# A minibinder on a coffee lipid-transfer protein

The most distinctive residue of the site was a tyrosine, its only aromatic side chain, set in a loop beside a proline. It belonged to the target, a non-specific lipid-transfer protein from Coffea arabica, and most of the remaining site lay on nearby helices. The binder was a helical miniprotein of 87 residues.

Target sequence: MAKTTVHCYVWLIVATALIVRPSKAFDCIGAQQELIPCLSYLQAADPTPSIECCSGAQDVANSANSSKDDLQSACQCLKSAAQTYPDINYDNAKQLPALCNVNLNITIDPNIDCTKL

Starting binder: DDEAEDRRLFNRLQAKFLSYIRSKYRSRRERRRFAEMLASMSLDELFDFFKDLFGEDIRGLSDRRLRRLFERFLRFLAFFIAEVLNN

Modelled complex:
């Protein structure tokens, strides 16, 4: 009993030291907040994304591109978050990274398979 | 028209909620506790919370538009709770 407990504790310390060094899981709520300026473009109310939108998209891309896990988490986050907004234009969503010169290999797409990134 | 106005209003409410959360519940632990509190609320309590947070924004809306707005907010809130509690 006592030896098993000490072994688990040491293992947890080692595991946390290895995990803590990588960045945290993707911040979905923060990303959604960063992309609020993009809504008028994403809902096709404006024909092009604003400077504020593109700045937020770059911040989101930087976070998403930190690791494969972060990219997959970002993909699922954006897919799910888009379902809470009315009238998302998915063609505009597909064009957003290019229009903002953002290097991001995901888009808001209801049919995207986030596990295959 | 009413649909475009309702879309702009809902977008504004979502933005205000996110800003409110980020300013008031700054740590992951605080946001988790808040999400747990929201998840425990009855529908009446959630509606009171909604009116308290957005009172000025929803003033003058018809009952039909207010109910529709609240229903959209509930869907967003379910997403928010799931994201906070699962991350």

All structures and all shifts in binding described here were computed, and none was checked by experiment.

At the start, binder helix 1 ran from that tyrosine loop (Y85, P86 and D87) along the target helix bearing Q43, L39, I36 and Q33. Binder helix 4 lay against target C28, I29, S80, A81 and T84. Each step mutated the template, meaning the best design so far, and was compared with it.

## The contact faces of helices 4 and 1

The first step changed F to N at position 79, and predicted binding was far weaker. From helix 4, the phenylalanine had rested against target C28, S80, A81 and T84, whereas the asparagine variant could not be placed reliably on the target. Those small residues probably left room for a broad ring, which a short, polar amide would replace poorly.

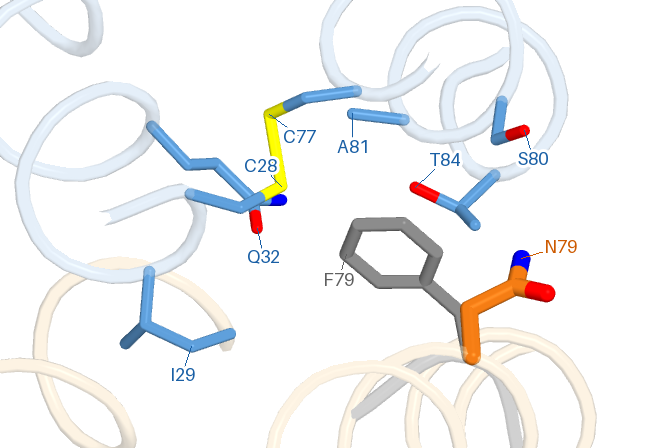
F to N at position 79, overlaid on the earlier pose, with the old side chain gray, the new one orange and target residues, including C28, S80, A81 and T84, blue. Here and below, any dashes link polar atoms that lie close in one sampled model; the text follows the consensus of the predictions, so the two can differ.

Q to W at position 14 ranked worse. This helix 1 glutamine had hydrogen-bonded to target T84 and Y85 while lying against the tyrosine. With tryptophan, the binding mode became uncertain. A bulky, rigid indole may not have fitted where the slender glutamine did, even with an aromatic neighbor available.

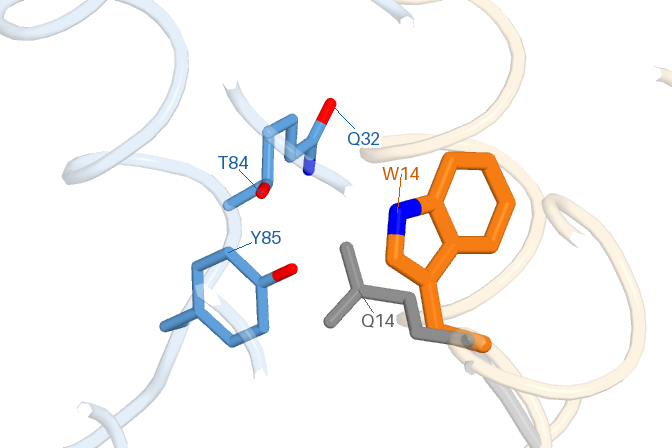
Q to W at position 14, overlaid on the earlier pose beside target Q32, T84 and Y85.

Back on helix 4, F to S at position 80 was disfavored by the calculation. The ring had packed against target I29, and the serine variant gave no dependable model of the complex. The likely cost was hydrophobic burial, since a small hydroxyl side chain can cover little of an isoleucine.

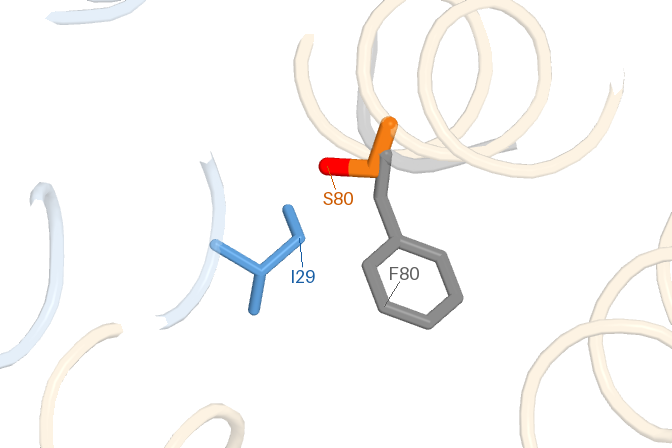
F to S at position 80, overlaid on the earlier pose next to target I29.

With E to G at position 83, the design ranked far worse. The glutamate, a turn further along helix 4, had leaned on target C28, and without it the binder found no well-defined position. That contact seemed modest for so large an effect. Glycine also removed a charge and tends to loosen helices, and this step could not separate those possibilities.

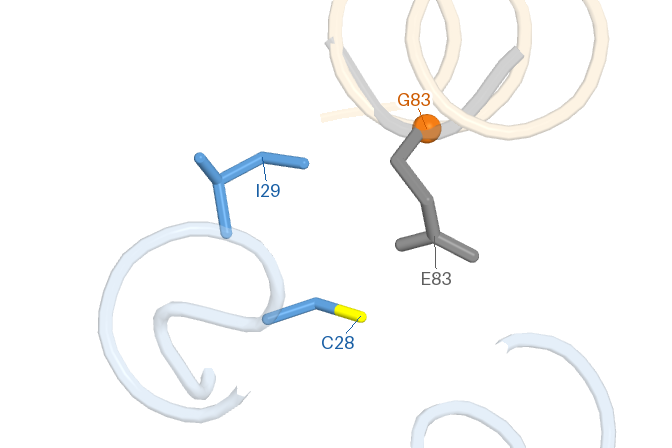
E to G at position 83, overlaid on the earlier pose near target C28 and I29.

The next step combined L to P at position 18 with F to Y at position 79, and predicted binding was much weaker. Binder L18 had nestled against target Q32, Q33 and I36, while F79 had covered the patch around target A81. The double mutant had no trustworthy placement. Proline could have disrupted helix 1, and the tyrosine hydroxyl could have been awkward to bury, but neither mutation was tested alone. The starting design remained the template.

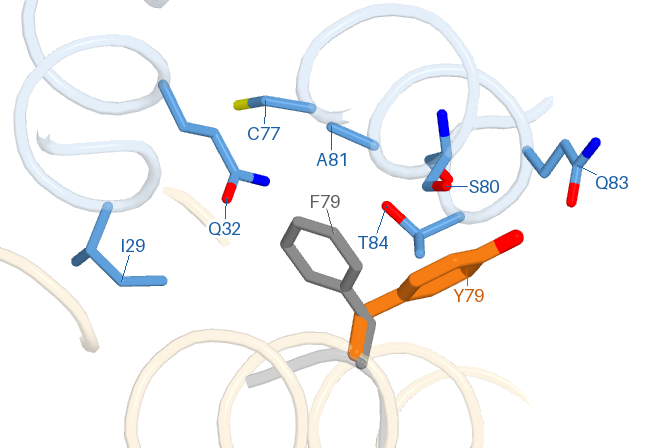
F to Y at position 79, overlaid on the earlier pose among target residues including Q32, S80, A81 and T84.

## Around target D27, C28 and I29

R to L at position 22, together with R to K at position 75, was favored by the calculation. On helix 1, R22 had formed a salt bridge with target D27, whereas leucine packed against target I29 and Q33. On helix 4, R75 had grazed target Q83 and T84, and lysine grazed only T84.

Elsewhere, binder F10 gained contact with target Y85 and binder L43 with target K3, while binder Q14 lost its hydrogen bonds to target T84 and Y85. Better hydrophobic cover for target I29 was a plausible reason for the gain, although the credit could not be divided between the mutations. Both passed into the new template.

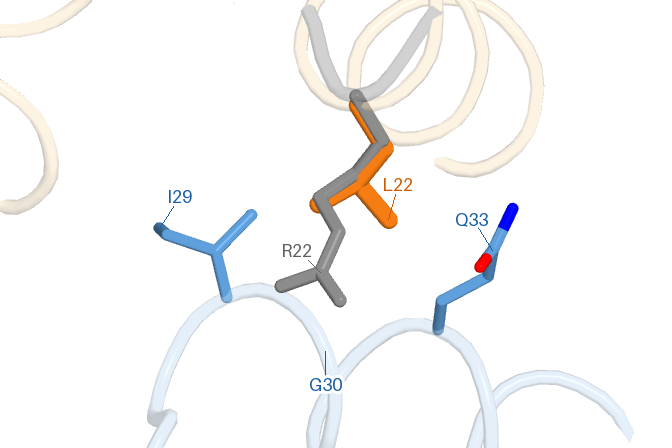
R to L at position 22, with the old binder overlaid on the new pose, beside target I29, G30 and Q33.

Changing E to Q at position 83 made predicted binding far weaker. In this template the glutamate touched target C28 and also formed a salt bridge with target R21, while the glutamine variant had no reliable docking position. Glutamine keeps nearly the same shape and suits a helix, so the missing negative charge was the simplest explanation for both this result and the glycine one.

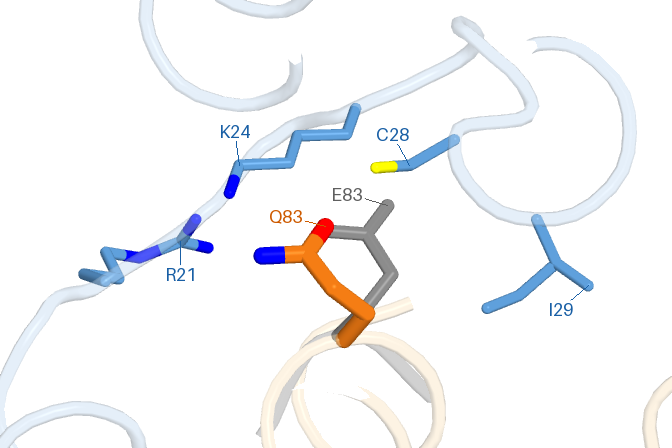
E to Q at position 83, with target R21, K24, C28 and I29.

R to P at position 26 ranked better. Neither residue made a lasting contact with the target from this loop between helices 1 and 2, but binder R31 gained a salt bridge with target D27. Proline restricts the backbone, and it may have steadied the loop in a shape that presented R31 to the aspartate. The mutation was carried forward.

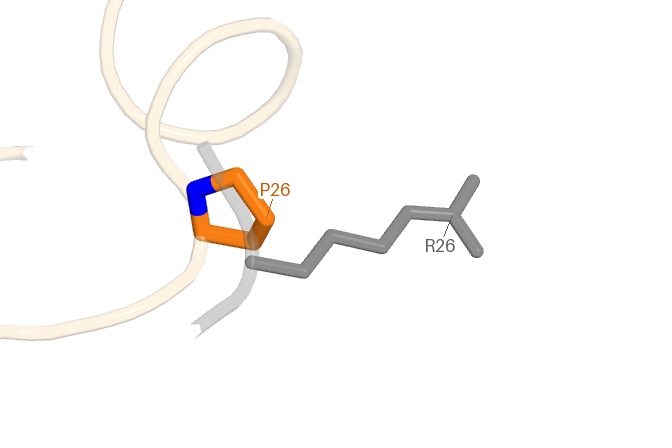
R to P at position 26, with no target residue near enough to be drawn.

## The edges of the interface

After R to L at position 32, predicted binding was about the same. The arginine, on helix 2, had only brushed target L18, and the new leucine made no persistent contact. There was apparently little interaction to lose here, and the template kept its arginine.

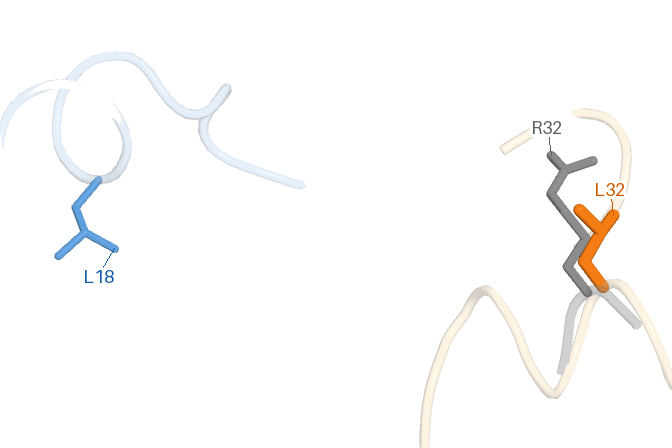
R to L at binder position 32, near target L18.

The calculation was essentially indifferent to N to L at position 86. At the end of helix 4, the asparagine had touched target P22, and leucine touched target A17 instead, while binder F79 lost its contact with target C28. The gains and losses may have offset one another. This mutation was not retained.

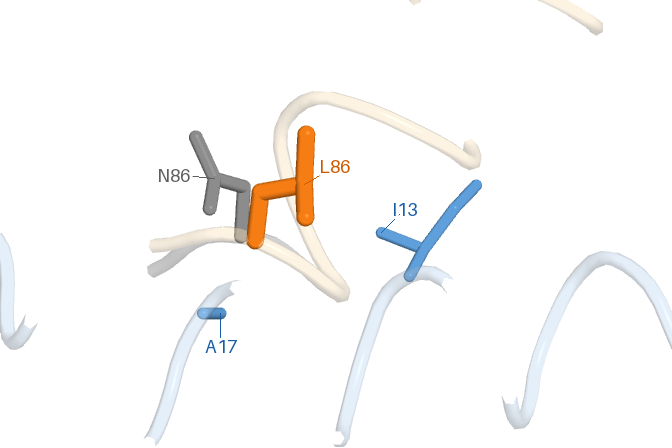
N to L at position 86, with the old binder overlaid on the new pose, near target I13 and A17.

Pairing N to P at position 11 with L to F at position 85 gave a design that ranked far worse. On helix 1, N11 had packed against target L39 and hydrogen-bonded to target Q43. Proline touched target Q43 and P86 but lacked that bond. On helix 4, L85 had contacted target V14 and L18, whereas phenylalanine found no steady partner.

Binder R7 also lost packing against target Q43 and D87, as did binder F10 against target Y85. New hydrogen bonds from binder Q14 to target T84, and a contact between binder K75 and target Y9, evidently did not compensate. The pattern suggested that proline disturbed helix 1, though the other mutation could have contributed.

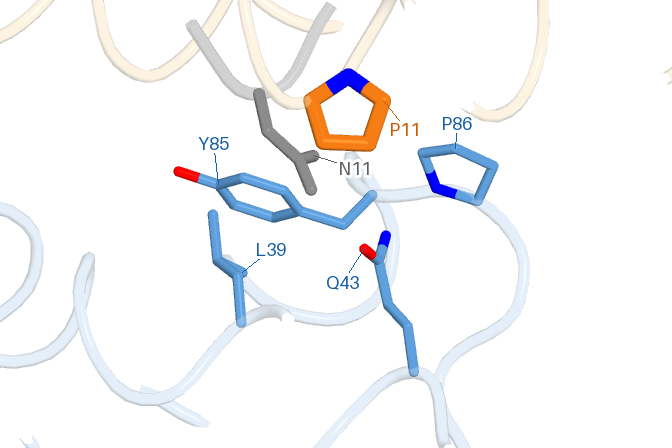
N to P at position 11, with target L39, Q43, Y85 and P86.

R to Q at position 72 ranked about level with the template. The helix 4 arginine had lain against target P86, which the shorter glutamine scarcely reached. Neither that packing nor the positive charge seemed to matter much, perhaps because binder R7 and F10 also covered the proline. The template stayed as it was.

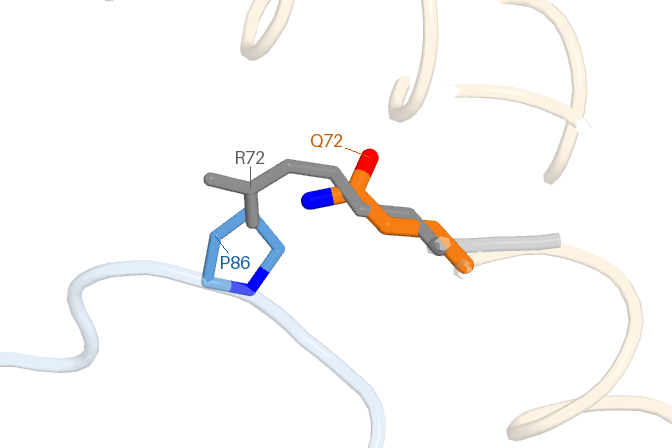
R to Q at position 72, beside target P86.

## Helix 2 and the middle of helix 1

Two mutations on helix 2, R to W at position 31 and A to K at position 39, were together strongly disfavored by the calculation. Tryptophan exchanged the salt bridge with target D27 for packing against target I29. Lysine lost the alanine's faint contact with target W11 and V14, and the binder as a whole shifted on the target. Losing the charge pair was a reasonable suspect, but its effect was not isolated.

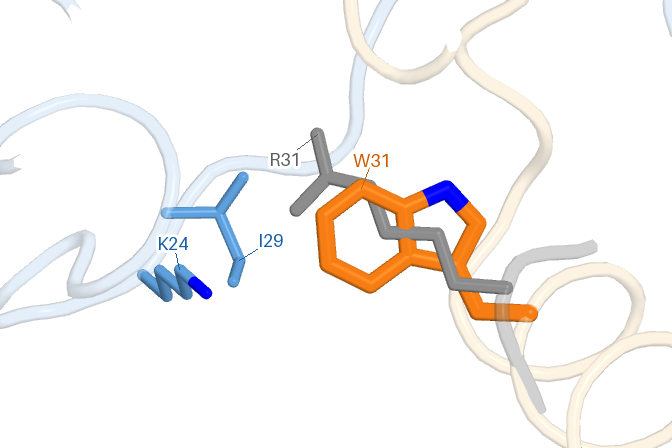
R to W at position 31, with the old binder overlaid on the new pose, near target K24 and I29.

A to F at position 15 came with L to E at position 74, and predicted binding was much weaker. The helix 1 alanine had sat against target I36, and phenylalanine reached both I36 and Q33. On helix 4, glutamate lost the leucine's contact with target V6, while binder R7 stopped packing against target D87. The ring may have crowded a close approach between helices, or the new charge may have been poorly suited to a hydrophobic position.

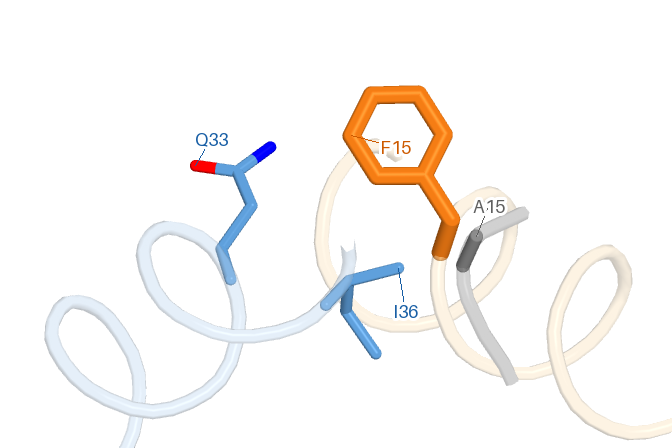
A to F at position 15, with target Q33 and I36.

The combination of A to M at position 15 and R to E at position 28 ranked far worse. Methionine touched target I36 just as alanine had. On helix 2, glutamate lost the arginine's hydrogen bond to the backbone of target A25, and the salt bridge between binder R31 and target D27 disappeared. An added negative charge near that aspartate could have been unfavorable. Both steps that enlarged position 15 were also consistent with a need for a small residue, but each carried a second mutation.

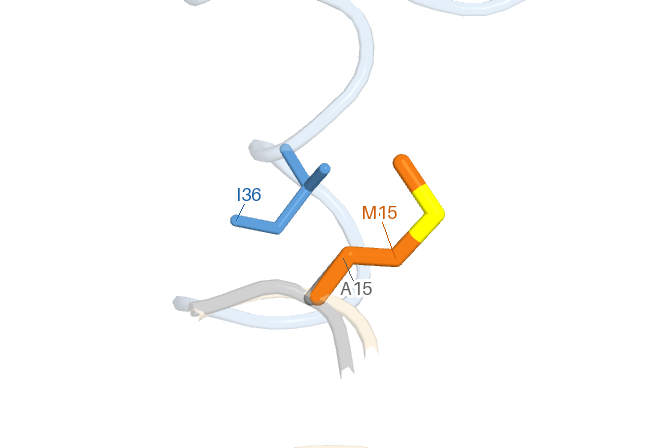
A to M at position 15, beside target I36.

## Along helix 4

S to T at position 42 with F to R at position 79 was heavily disfavored by the calculation. The loop serine had only skimmed target H7, whereas F79 had packed against target C28, Q32, S80, A81 and T84. No convincing arrangement of the complex emerged. A charged side chain in place of the ring was the likelier cause, in keeping with the other, more polar replacements at position 79, although the threonine could not be excluded.

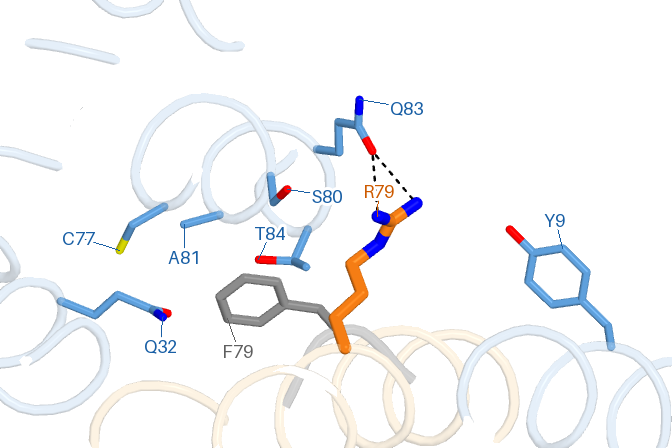
F to R at position 79, among target residues including Q32, C77, S80, A81 and T84.

F to Q at position 76 left predicted binding roughly unchanged. Phenylalanine had packed against target T84. Glutamine kept that contact and hydrogen-bonded to both the side chain and backbone of the threonine, while binder Q14 regained its bond to target Y85. Polar interactions apparently made up for the ring at this partly polar spot, but the mutation was not adopted.

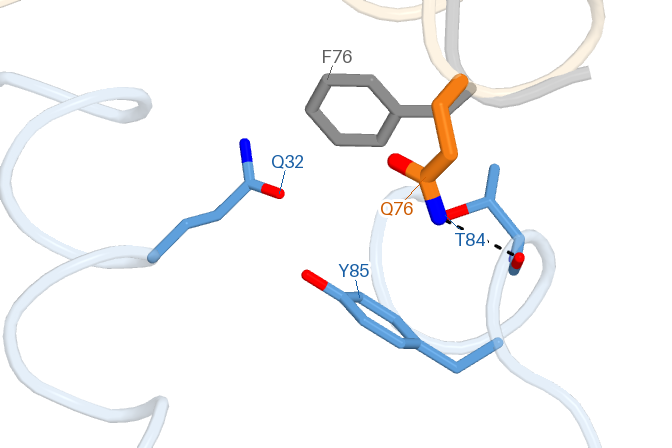
F to Q at position 76, with target Q32, T84 and Y85.

With L to V at position 77, predicted binding was stronger. Neither side chain held a steady contact with the target, so the contacts did not explain the result. The smaller, branched valine might have altered how helix 4 sat against the rest of the binder. It became part of the template.

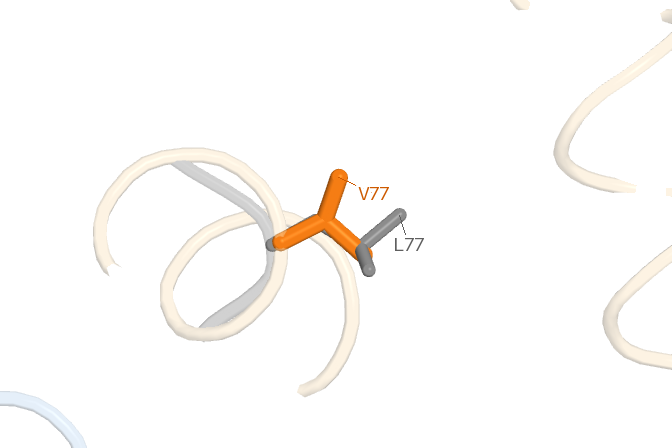
L to V at position 77, with no target residue close enough to appear.

F to M at position 80 and E to K at position 83 together ranked far worse. The original residues had contacted target I29 and C28, respectively, and the variant could not be positioned with any certainty. Reversing the charge at position 83 fitted the earlier losses with glycine and glutamine, though flexible methionine may also have been a poor substitute for the ring. Neither mutation was kept.

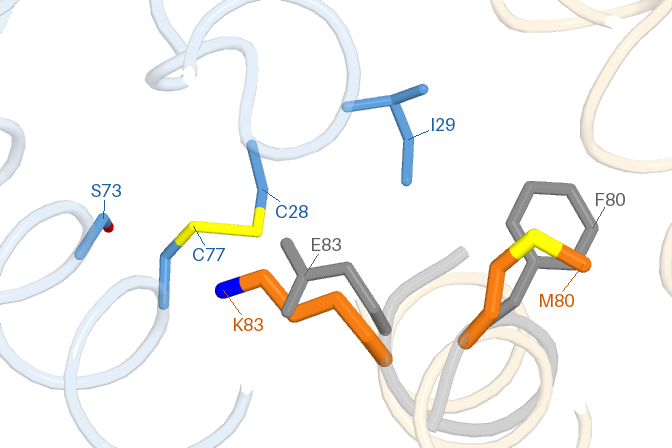
E to K at position 83 and F to M at position 80, overlaid on the earlier pose near target C28, I29, S73 and C77.

## The whole interface

The best design carried R to L at position 22, R to P at position 26, R to K at position 75 and L to V at position 77. It ranked far better than the start, and its interface was predicted with confidence.

Final binder: DDEAEDRRLFNRLQAKFLSYILSKYPSRRERRRFAEMLASMSLDELFDFFKDLFGEDIRGLSDRRLRRLFERFLKFVAFFIAEVLNN

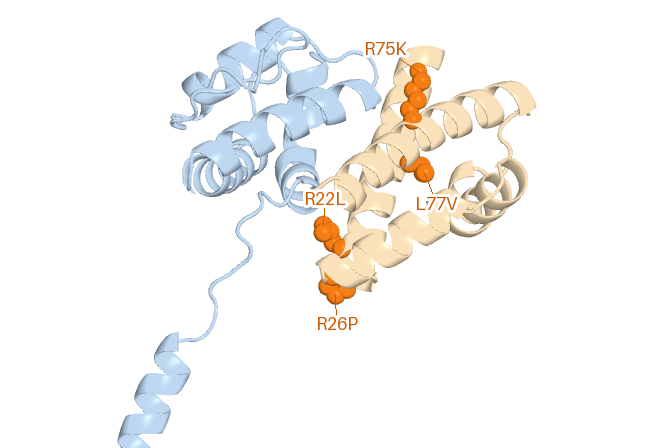
The final complex, with the target pale blue, the binder pale orange and the side chains that differ from the start shown as orange spheres.

On helix 4, the predictions favored phenylalanine at position 79 over the small residues around target A81, a large hydrophobic side chain at position 80 against target I29, and glutamate at position 83 beside target C28. The glutamate's charge appeared important, although its salt bridge with target R21 was not seen in the final model. Positions 32, 72, 76 and 86 each tolerated the substitution tried.

Helix 1 supplied the other main contact face. Binder R7 paired with target D87, F10 and Q14 lay against target Y85, and N11 and S19 hydrogen-bonded to target Q43 and Q33, respectively. The nonpolar A15, L18 and L22 followed the target helix from I36 to I29. Away from direct contact, the calculation favored valine at position 77 and proline at position 26, the latter accompanied by a salt bridge from binder R31 to target D27.

The predictions argued most clearly against small polar residues at positions 79 and 80, loss of the acid at position 83, and tryptophan at position 14. More tentatively, because those mutations came in pairs, they favored keeping proline out of helix 1, keeping position 15 small, and retaining the helix 2 arginines near target A25 and D27.